The target was a pentapeptide repeat-containing protein: MKLTTLLTAAISMPIMLAAPAGAESSAHVRRLLETKECVGCDLSGAKLRGADLREANLQRANLRGADLRGAKLGGANLYVADLECARLNKAELGGAVLRFANLRNAKLESADLNGANLRFADLRGANLEKANLSDADLMMAELDFAKFKGAIVQGAMGLSH

The starting binder was: MSKFDKEEMKEMLKNMTEEEFTKKFAEMLRENKGNLEYEDKLYEFMEEQYEKYGYDDEPVDLDGNEDVKDLDPDLEAKLRIMLKLMRAVQK

Computed backbone of the complex, before any changes:
């Protein structure tokens, strides 16, 4: 036990260093996956590709640089969440609450944001190419340098480009 | 406990220049750093101001059309100042 604990600690710092920042967040990832509740959690760099996070409560969560490609986030509460540089390609975010969320430089290519609430969200530099923004609410969102080529914007509010 | 004062915020939005507002609001954020209840009240306040002044509330005409006006530029600028400063403090 003690020797294994020491080796685990030493090995947890090795070149598996491609391991995401937020190694201390592994408990938070388990909590999120088991309970769908992780308010204010540190999930930075978390590997959540394809995760079922429908209606999860992720208010104020730190998801900077997290891998959420193909994640199911329909109806999730991401109020004030930090998703800067997160990978959300093809994520399902229909009806998600993203009010005041930080999505700076997030990768949202082909994401489904149908009916998502993005009021006051920071989308500067985000890649929304081919995203489904139908009926999304982007009023007061920061959109500078965001990419929208091929996005579906029917019924979206707050897009002036 | 939060010292959020909605009427003070309304007076600042109404009566200050952008420069005055920026300086005063930055001071208020420093005094309340780390106070999540205060931050949540600020977010609620910003949404309330947006909803209250974000549209020219006119009846839908008989054809079902509704004119939606842009947010007052002065209010929008100050709400964006609030967002910018709040994000800076959170880093």
């Amino acid at each position: 036990m003690k020797l294994t604990t020491l080796l685990t600690a030493a090995i947890s710092m090795p070149i598996m260093l491609a391991a995401p920042a937020g190694a201390e967040s592994s408990a938070h990832v388990r909590r999120l996956l088991e309970t769908k509740e992780c308010v204010g959690c540190d999930l930075s760099g978390a590997k959540l590709r394809g995760a079922d996070l429908r209606e999860a409560n992720l208010q104020r969560a730190n998801l900077r640089g997290a891998d959420l490609r193909g994640a199911k986030l329909g109806g999730a509460n991401l109020y004030v969440a930090d998703l800067e540089c997160a990978r959300l390609n093809k994520a399902e975010l229909g009806g998600a609450v993203l009010r005041f969320a930080n999505l700076r430089n997030a990768k949202l290519e082909s994401a489904d944001l149908n009916g998502a609430n993005l009021r006051f969200a920071d989308l500067r530099g985000a890649n929304l190419e081919k995203a489904n923004l139908s009926d999304a609410d982007l009023m007061m969102a920061e959109l500078d340098f965001a990419k929208f080529k091929g996005a579906i914007v029917q019924g979206a509010m707050g897009l002036s480009h | 406990m939060s010292k959020f004062d909605k009427e003070e915020m309304k007076e600042m939005l109404k009566n200050m220049t952008e420069e005055e507002f920026t300086k005063k609001f930055a001071e208020m954020l420093r005094e309340n750093k780390g106070n999540l209840e205060y931050e949540d009240k600020l977010y609620e306040f910003m949404e309330e101001q947006y909803e209250k002044y974000g549209y020219d509330d006119e009846p839908v005409d008989l054809d079902g059309n509704e004119d939606v006006k842009d947010l007052d530029p002065d209010l929008e600028a100050k709400l964006r100042i609030m967002l910018k400063l709040m994000r800076a403090v959170q880093k």

All structures and changes in binding described here were computed by a model, not measured.

Round 1 combined Glu39Gln and Ala77Phe in the binder. Glu39, on helix 3, formed a salt bridge with target Arg60, while Ala77, on helix 4, had no stable contact. With these substitutions applied, predicted binding went down, and the starting design remained the current lead. Gln39 only grazed Arg60 and Phe77 found no partner, suggesting that a charge pair had been lost without compensation.

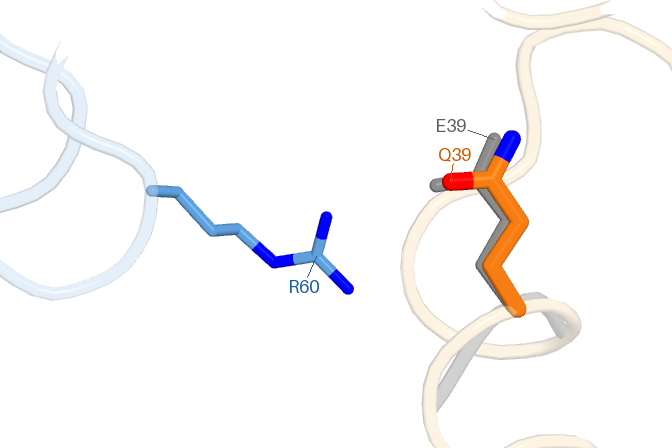
Glu39Gln beside target Arg60, with the old side chain in gray, the new one in orange and the target residue in blue. Each close-up shows one of several predicted models, with close polar atoms joined by dashes; the description keeps to bonds found in a majority of the models.

Round 2 paired Glu39Gln, again removing the bridge to target Arg60, with Lys78Ala, at a helix 4 position lacking stable contacts. The variant's predicted affinity was higher, and it became the current lead. The binder shifted on the target, and Gln39 hydrogen-bonded to Arg60. Binder Asp74 and Glu76 gained salt bridges to target Arg104 and Arg124, respectively, and binder Tyr55 settled against target Met140. Binder Tyr43 left target Tyr79, and binder Glu76 and Arg80 left Met140. Removing a positive charge may have helped helix 4 approach the arginines, although Lys78Ala was not tested alone.

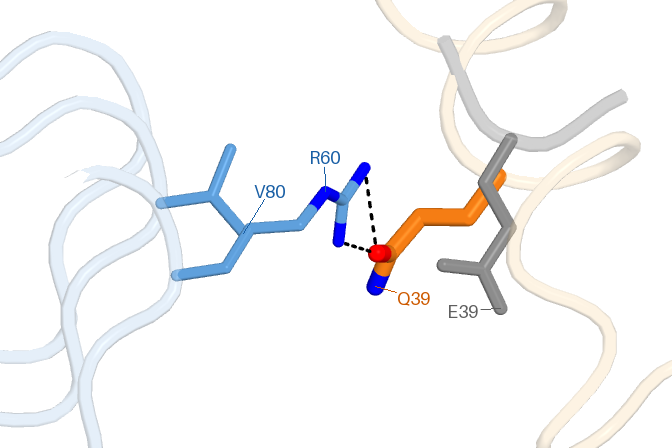
Glu39Gln with target Arg60 and Val80.

Round 3 introduced Tyr50Phe and Asp57Thr. Tyr50, on helix 3, lay against target Arg119, Phe120, Met139 and Met140, and the loop residue Asp57 hydrogen-bonded to target His161. With both changes, the binder was predicted to bind more tightly, and they were carried forward. Phe50 kept all four contacts, whereas Thr57 made no lasting one. A ring without a hydroxyl may better suit this largely nonpolar patch, but the contacts did not explain the gain.

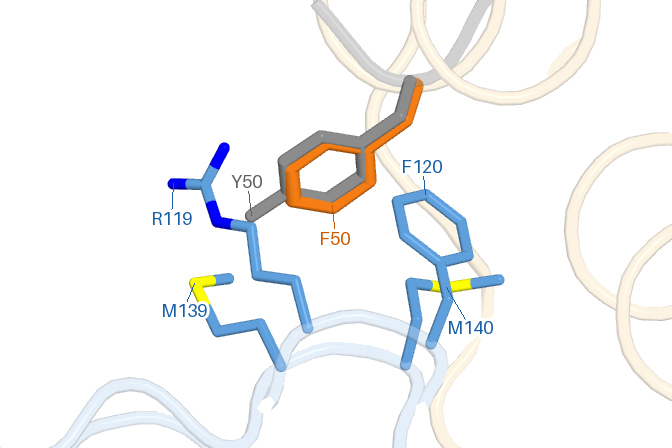
Tyr50Phe with target Arg119, Phe120, Met139 and Met140.

Round 4 tested Leu36Gln and Lys84Asn. Leu36, on helix 3, brushed target Arg60, and Lys84, on helix 4, formed a salt bridge with target Glu142. The variant bound worse in the model and was dropped. Gln36 rested against Arg60 and Asn84 against target Met140, contacts that probably did not make up for the lost charge pair.

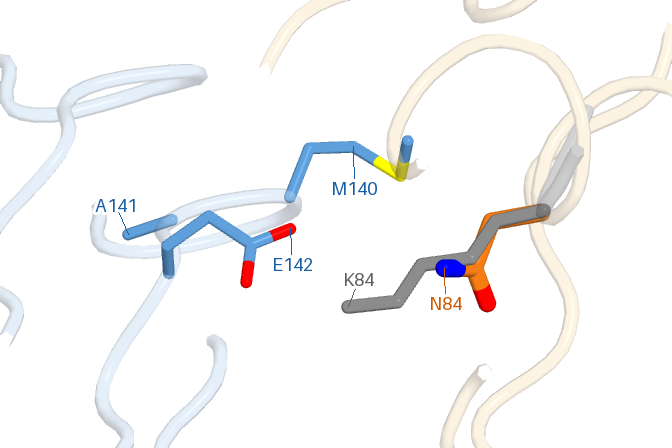
Lys84Asn with target Met140, Ala141 and Glu142.

Round 5 combined Gln39Leu and Phe50His, replacing the hydrogen-bond partner of target Arg60 and the ring covering target Arg119, Phe120, Met139 and Met140. The computed verdict was a large impairment, and neither was kept. Leu39 lost Arg60, while His50 hydrogen-bonded to Arg119 and retained Phe120 and Met140 but not Met139. Binder Asp74 gained a hydrogen bond to target Asn102 but approached the like-charged target Asp82. The lost bond to Arg60, a more polar ring and charge repulsion could each have contributed.

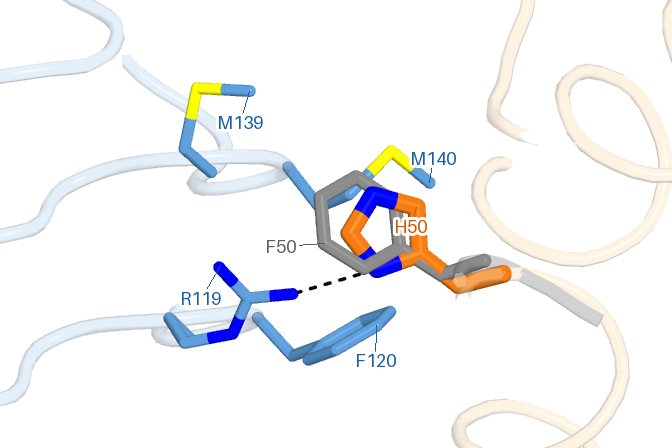
Phe50His with target Arg119, Phe120, Met139 and Met140.

Round 6 introduced Asp63Glu in a loop, with Leu75Gln and Ala77Phe on helix 4. Of the old residues, only Ala77 reached the target, lightly touching Asp122 and Arg124. The effect on predicted binding was favorable, and all three entered the current lead. Glu63 and Gln75 made no stable contacts, but Phe77 nestled among target Phe100, Phe120, Ala121, Asp122 and Glu142, and binder Pro73 met target Arg104. The added ring was the likeliest contributor, though it was not isolated. It had found no partner in round 1, so its value probably depended on the intervening shift in pose.

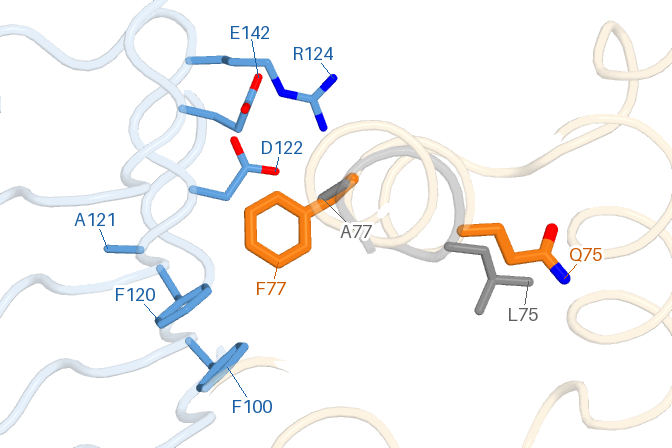
Ala77Phe and Leu75Gln with target Phe100, Phe120, Ala121, Asp122, Arg124 and Glu142.

Round 7 tested Glu47Asp and Phe77Leu. Glu47, on helix 3, bridged to target Arg99 and lay against target Phe100 and Phe120, two rings that binder Phe77 also touched. When the pair was applied, predicted binding fell sharply, and the current lead stood. Asp47 kept only the salt bridge, and Leu77 touched only target Asp122. Although binder Ile81 gained contact with Phe100, both smaller side chains apparently fell short of the aromatic surface.

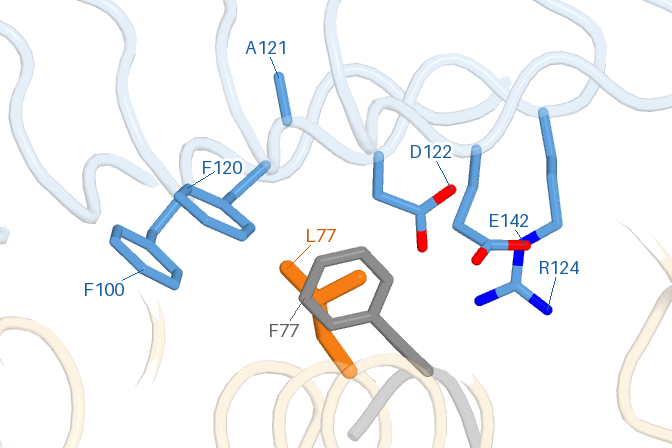
Phe77Leu with target Phe100, Phe120, Ala121, Asp122, Arg124 and Glu142.

Round 8 made Asp40Ser and Glu51Asp on helix 3, where the old residues formed salt bridges with target Arg60 and Arg119, respectively. Modelled affinity seemed about the same as that of the current lead, which was retained. Ser40 hydrogen-bonded to Arg60 and Asp51 preserved its bridge, so the tolerance may reflect each arginine keeping a polar partner.

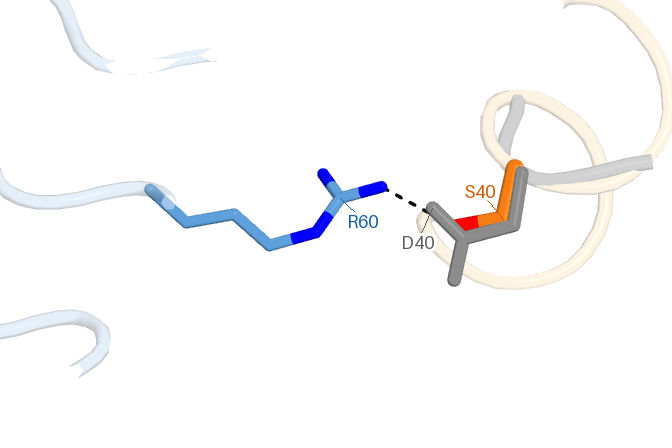
Asp40Ser with target Arg60.

Round 9 paired Glu47Leu with Pro73Thr. Glu47 engaged target Arg99, Phe100 and Phe120, while Pro73, on helix 4, touched target Arg104 and hydrogen-bonded through its backbone to target Arg124. With these changes, the binder was expected to bind far less tightly, and both were discarded. Leu47 kept the aromatic contacts without the salt bridge, Thr73 kept Arg104 without the backbone bond, and binder Phe77 lost Phe100. Together with round 7, this suggested that position 47 needed both charge and reach.

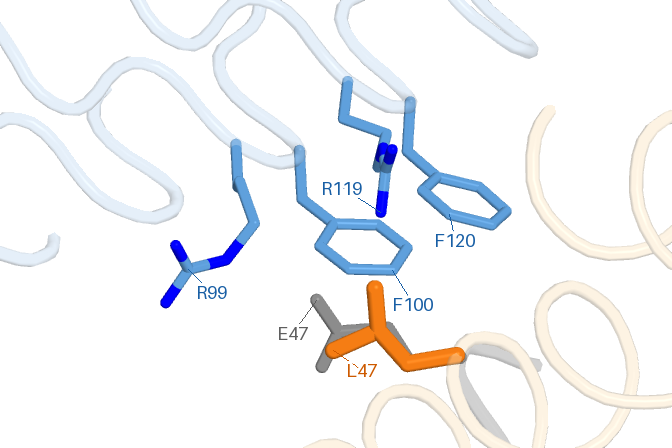
Glu47Leu with target Arg99, Phe100, Arg119 and Phe120.

Round 10 combined Glu47Asp, shortening the partner of target Arg99, with Ile81Trp. Ile81, on helix 4, sat against target Phe120, Met140 and Glu142. The variant bound far worse in the model and was rejected. No reliable arrangement of the complex emerged, so new contacts could not be assigned, and crowding by the bulky tryptophan remained a conjecture.

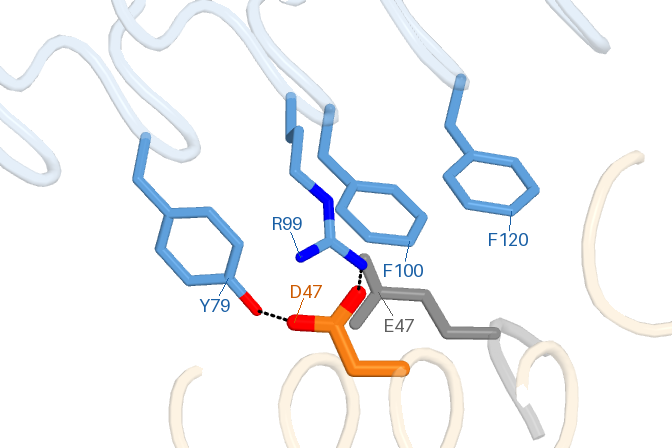
Glu47Asp with target Tyr79, Arg99, Phe100 and Phe120.

Round 11 introduced Met46Phe and Ile81Lys. Met46, on helix 3, touched target Phe100 and Phe120, and Ile81 touched target Phe120, Met140 and Glu142. The predicted verdict was a severe impairment, leaving the current lead unchanged. Phe46 lost Phe120, while Lys81 kept its neighbors and added a salt bridge to Glu142 and a hydrogen bond to the Met140 backbone. The cost of partly burying a charge, or the poorer fit of a rigid ring at position 46, may have outweighed these new bonds.

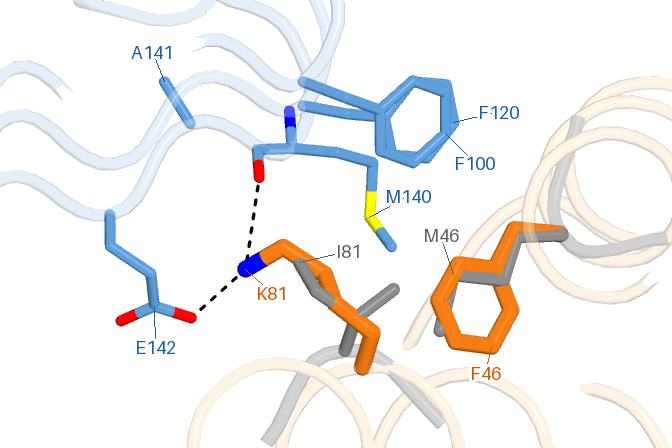
Ile81Lys and Met46Phe with target Phe100, Phe120, Met140, Ala141 and Glu142.

Round 12 tested Gln39Asn and Lys84Ile, at positions supplying a hydrogen bond to target Arg60 and a salt bridge to target Glu142. The effect on computed binding was strongly detrimental, and neither was adopted. The shorter Asn39 no longer held Arg60, and Ile84 lay against target Met140. Binder Phe77 also lost target Phe100, and binder Arg80 lost Glu142. Removing a polar anchor from each helix plausibly loosened the interface.

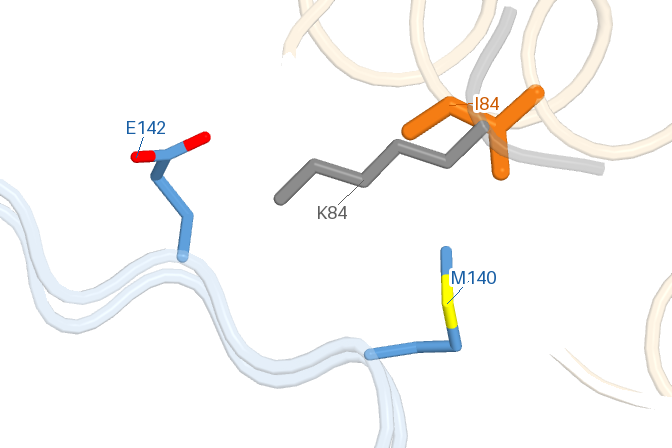
Lys84Ile with target Met140 and Glu142.

Round 13 combined Glu27Lys, Met46Phe and Phe77Leu. Glu27, on helix 2, had no stable contact, whereas Met46 and Phe77 both touched target Phe100 and Phe120. With all three applied, predicted binding dropped steeply, and the variant was set aside. Lys27 remained unengaged and Phe46 kept both rings, but Leu77 reached only target Asp122 and Glu142. As in round 7, lost aromatic packing at position 77 was a likely cause.

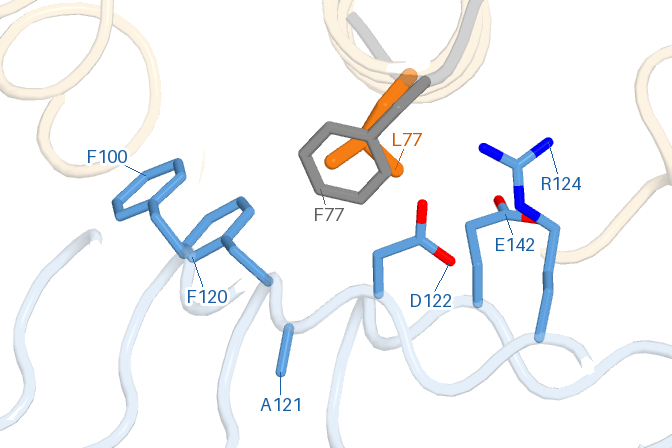
Phe77Leu with target Phe100, Phe120, Ala121, Asp122, Arg124 and Glu142.

Round 14 made Tyr55Val and Glu76Gly. The loop residue Tyr55 covered target Met139 and Met140, and Glu76, on helix 4, bridged to target Arg124. Predicted affinity was lower than that of the current lead, which stayed in place. Val55 reached only Met140 and Gly76 made no lasting contact. Reduced packing, the missing bridge and glycine's low helix propensity were all possible causes.

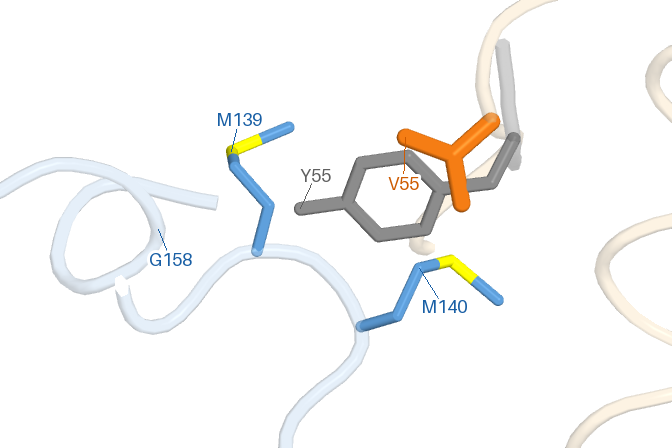
Tyr55Val with target Met139, Met140 and Gly158.

Round 15 introduced Pro73Leu, Phe77Tyr and Lys84Ile along helix 4. Pro73 engaged target Arg104 and Arg124, Phe77 occupied the site beside target Phe100 and Phe120, and Lys84 paired with target Glu142. With these substitutions, the binder was predicted to bind much less tightly, and none was retained. Leu73 lost the backbone bond to Arg124, and Ile84 traded its bridge for contact with target Met140. Tyr77 hydrogen-bonded to the backbone of target Ala121, Met140 and Glu142 but left Phe100. Binder Arg80 switched from packing against Glu142 to a salt bridge with it, and binder Phe50 lost target Arg119 and Met139. The added polar bonds apparently did not offset these losses.

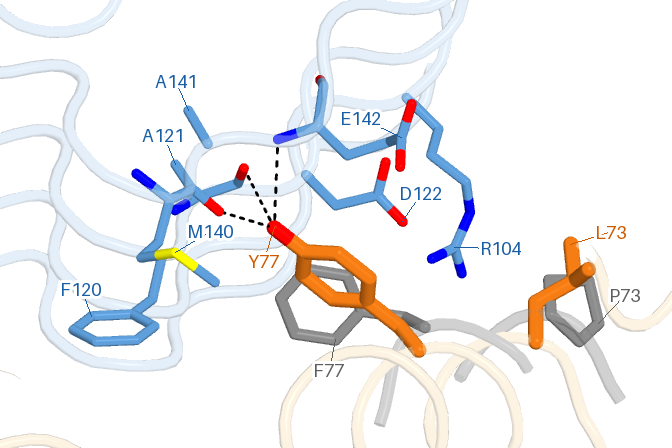
Phe77Tyr and Pro73Leu with target Arg104, Phe120, Ala121, Asp122, Met140, Ala141 and Glu142.

Round 16 tested Gln39Glu, Glu47Tyr and Pro73Gln. On the target, Gln39 contacted Arg60, Glu47 contacted Arg99, Phe100 and Phe120, and Pro73 contacted Arg104 and Arg124. The variant bound much worse in the model and was not kept. Glu39 restored the bridge to Arg60, and Gln73 preserved proline's contacts while adding a hydrogen bond to Arg104. Tyr47, however, only skimmed target Arg99, Arg119 and Phe120, and binder Phe77 lost Phe100, pointing to position 47 as the probable liability.

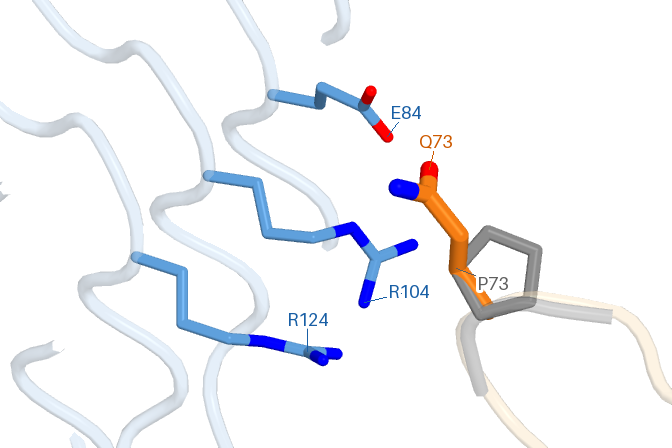
Pro73Gln with target Glu84, Arg104 and Arg124.

The best design was the one from round 6, carrying Glu39Gln, Tyr50Phe, Asp57Thr, Asp63Glu, Leu75Gln, Ala77Phe and Lys78Ala. It was predicted to bind far better than the starting binder, through a confidently modelled interface.

Its sequence was: MSKFDKEEMKEMLKNMTEEEFTKKFAEMLRENKGNLEYQDKLYEFMEEQFEKYGYDTEPVDLEGNEDVKDLDPDQEFALRIMLKLMRAVQK

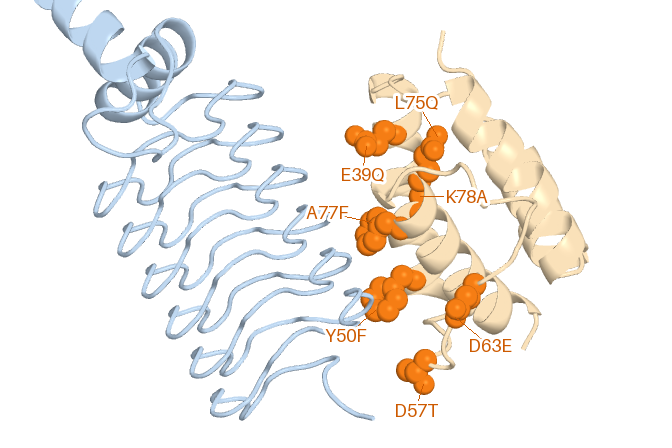
The whole final complex, with the target in pale blue, the binder in pale orange and the side chains that differ from the start as orange spheres.

Overall, the predictions favored a binder whose helices 3 and 4 covered target Phe100, Phe120, Met139 and Met140 with largely nonpolar side chains: phenylalanine at 50 and 77, methionine at 46 and isoleucine at 81, supported by Tyr43, Leu85 and the loop residue Tyr55. Glutamate suited position 47, where it reached both the target's rings and Arg99. Around this patch, the model preferred complementary polar pairs, matching binder Gln39 and Asp40 to target Arg60, Glu51 to Arg119, Asp74 to Arg104, Glu76 to Arg124 and Lys84 to Glu142. Binder Pro73 and Ala78 accompanied the favored pose, and positions 40 and 51 tolerated smaller polar residues.

Because substitutions came in groups, individual assignments remained inferences. Within that limit, the predictions argued against shortening or neutralizing binder Glu47, replacing Phe77 with leucine or tyrosine, removing the charge at 84, or placing phenylalanine at 46, histidine at 50, or lysine or tryptophan at 81. They favored preserving the packing on the target's central patch over adding hydrogen bonds within it.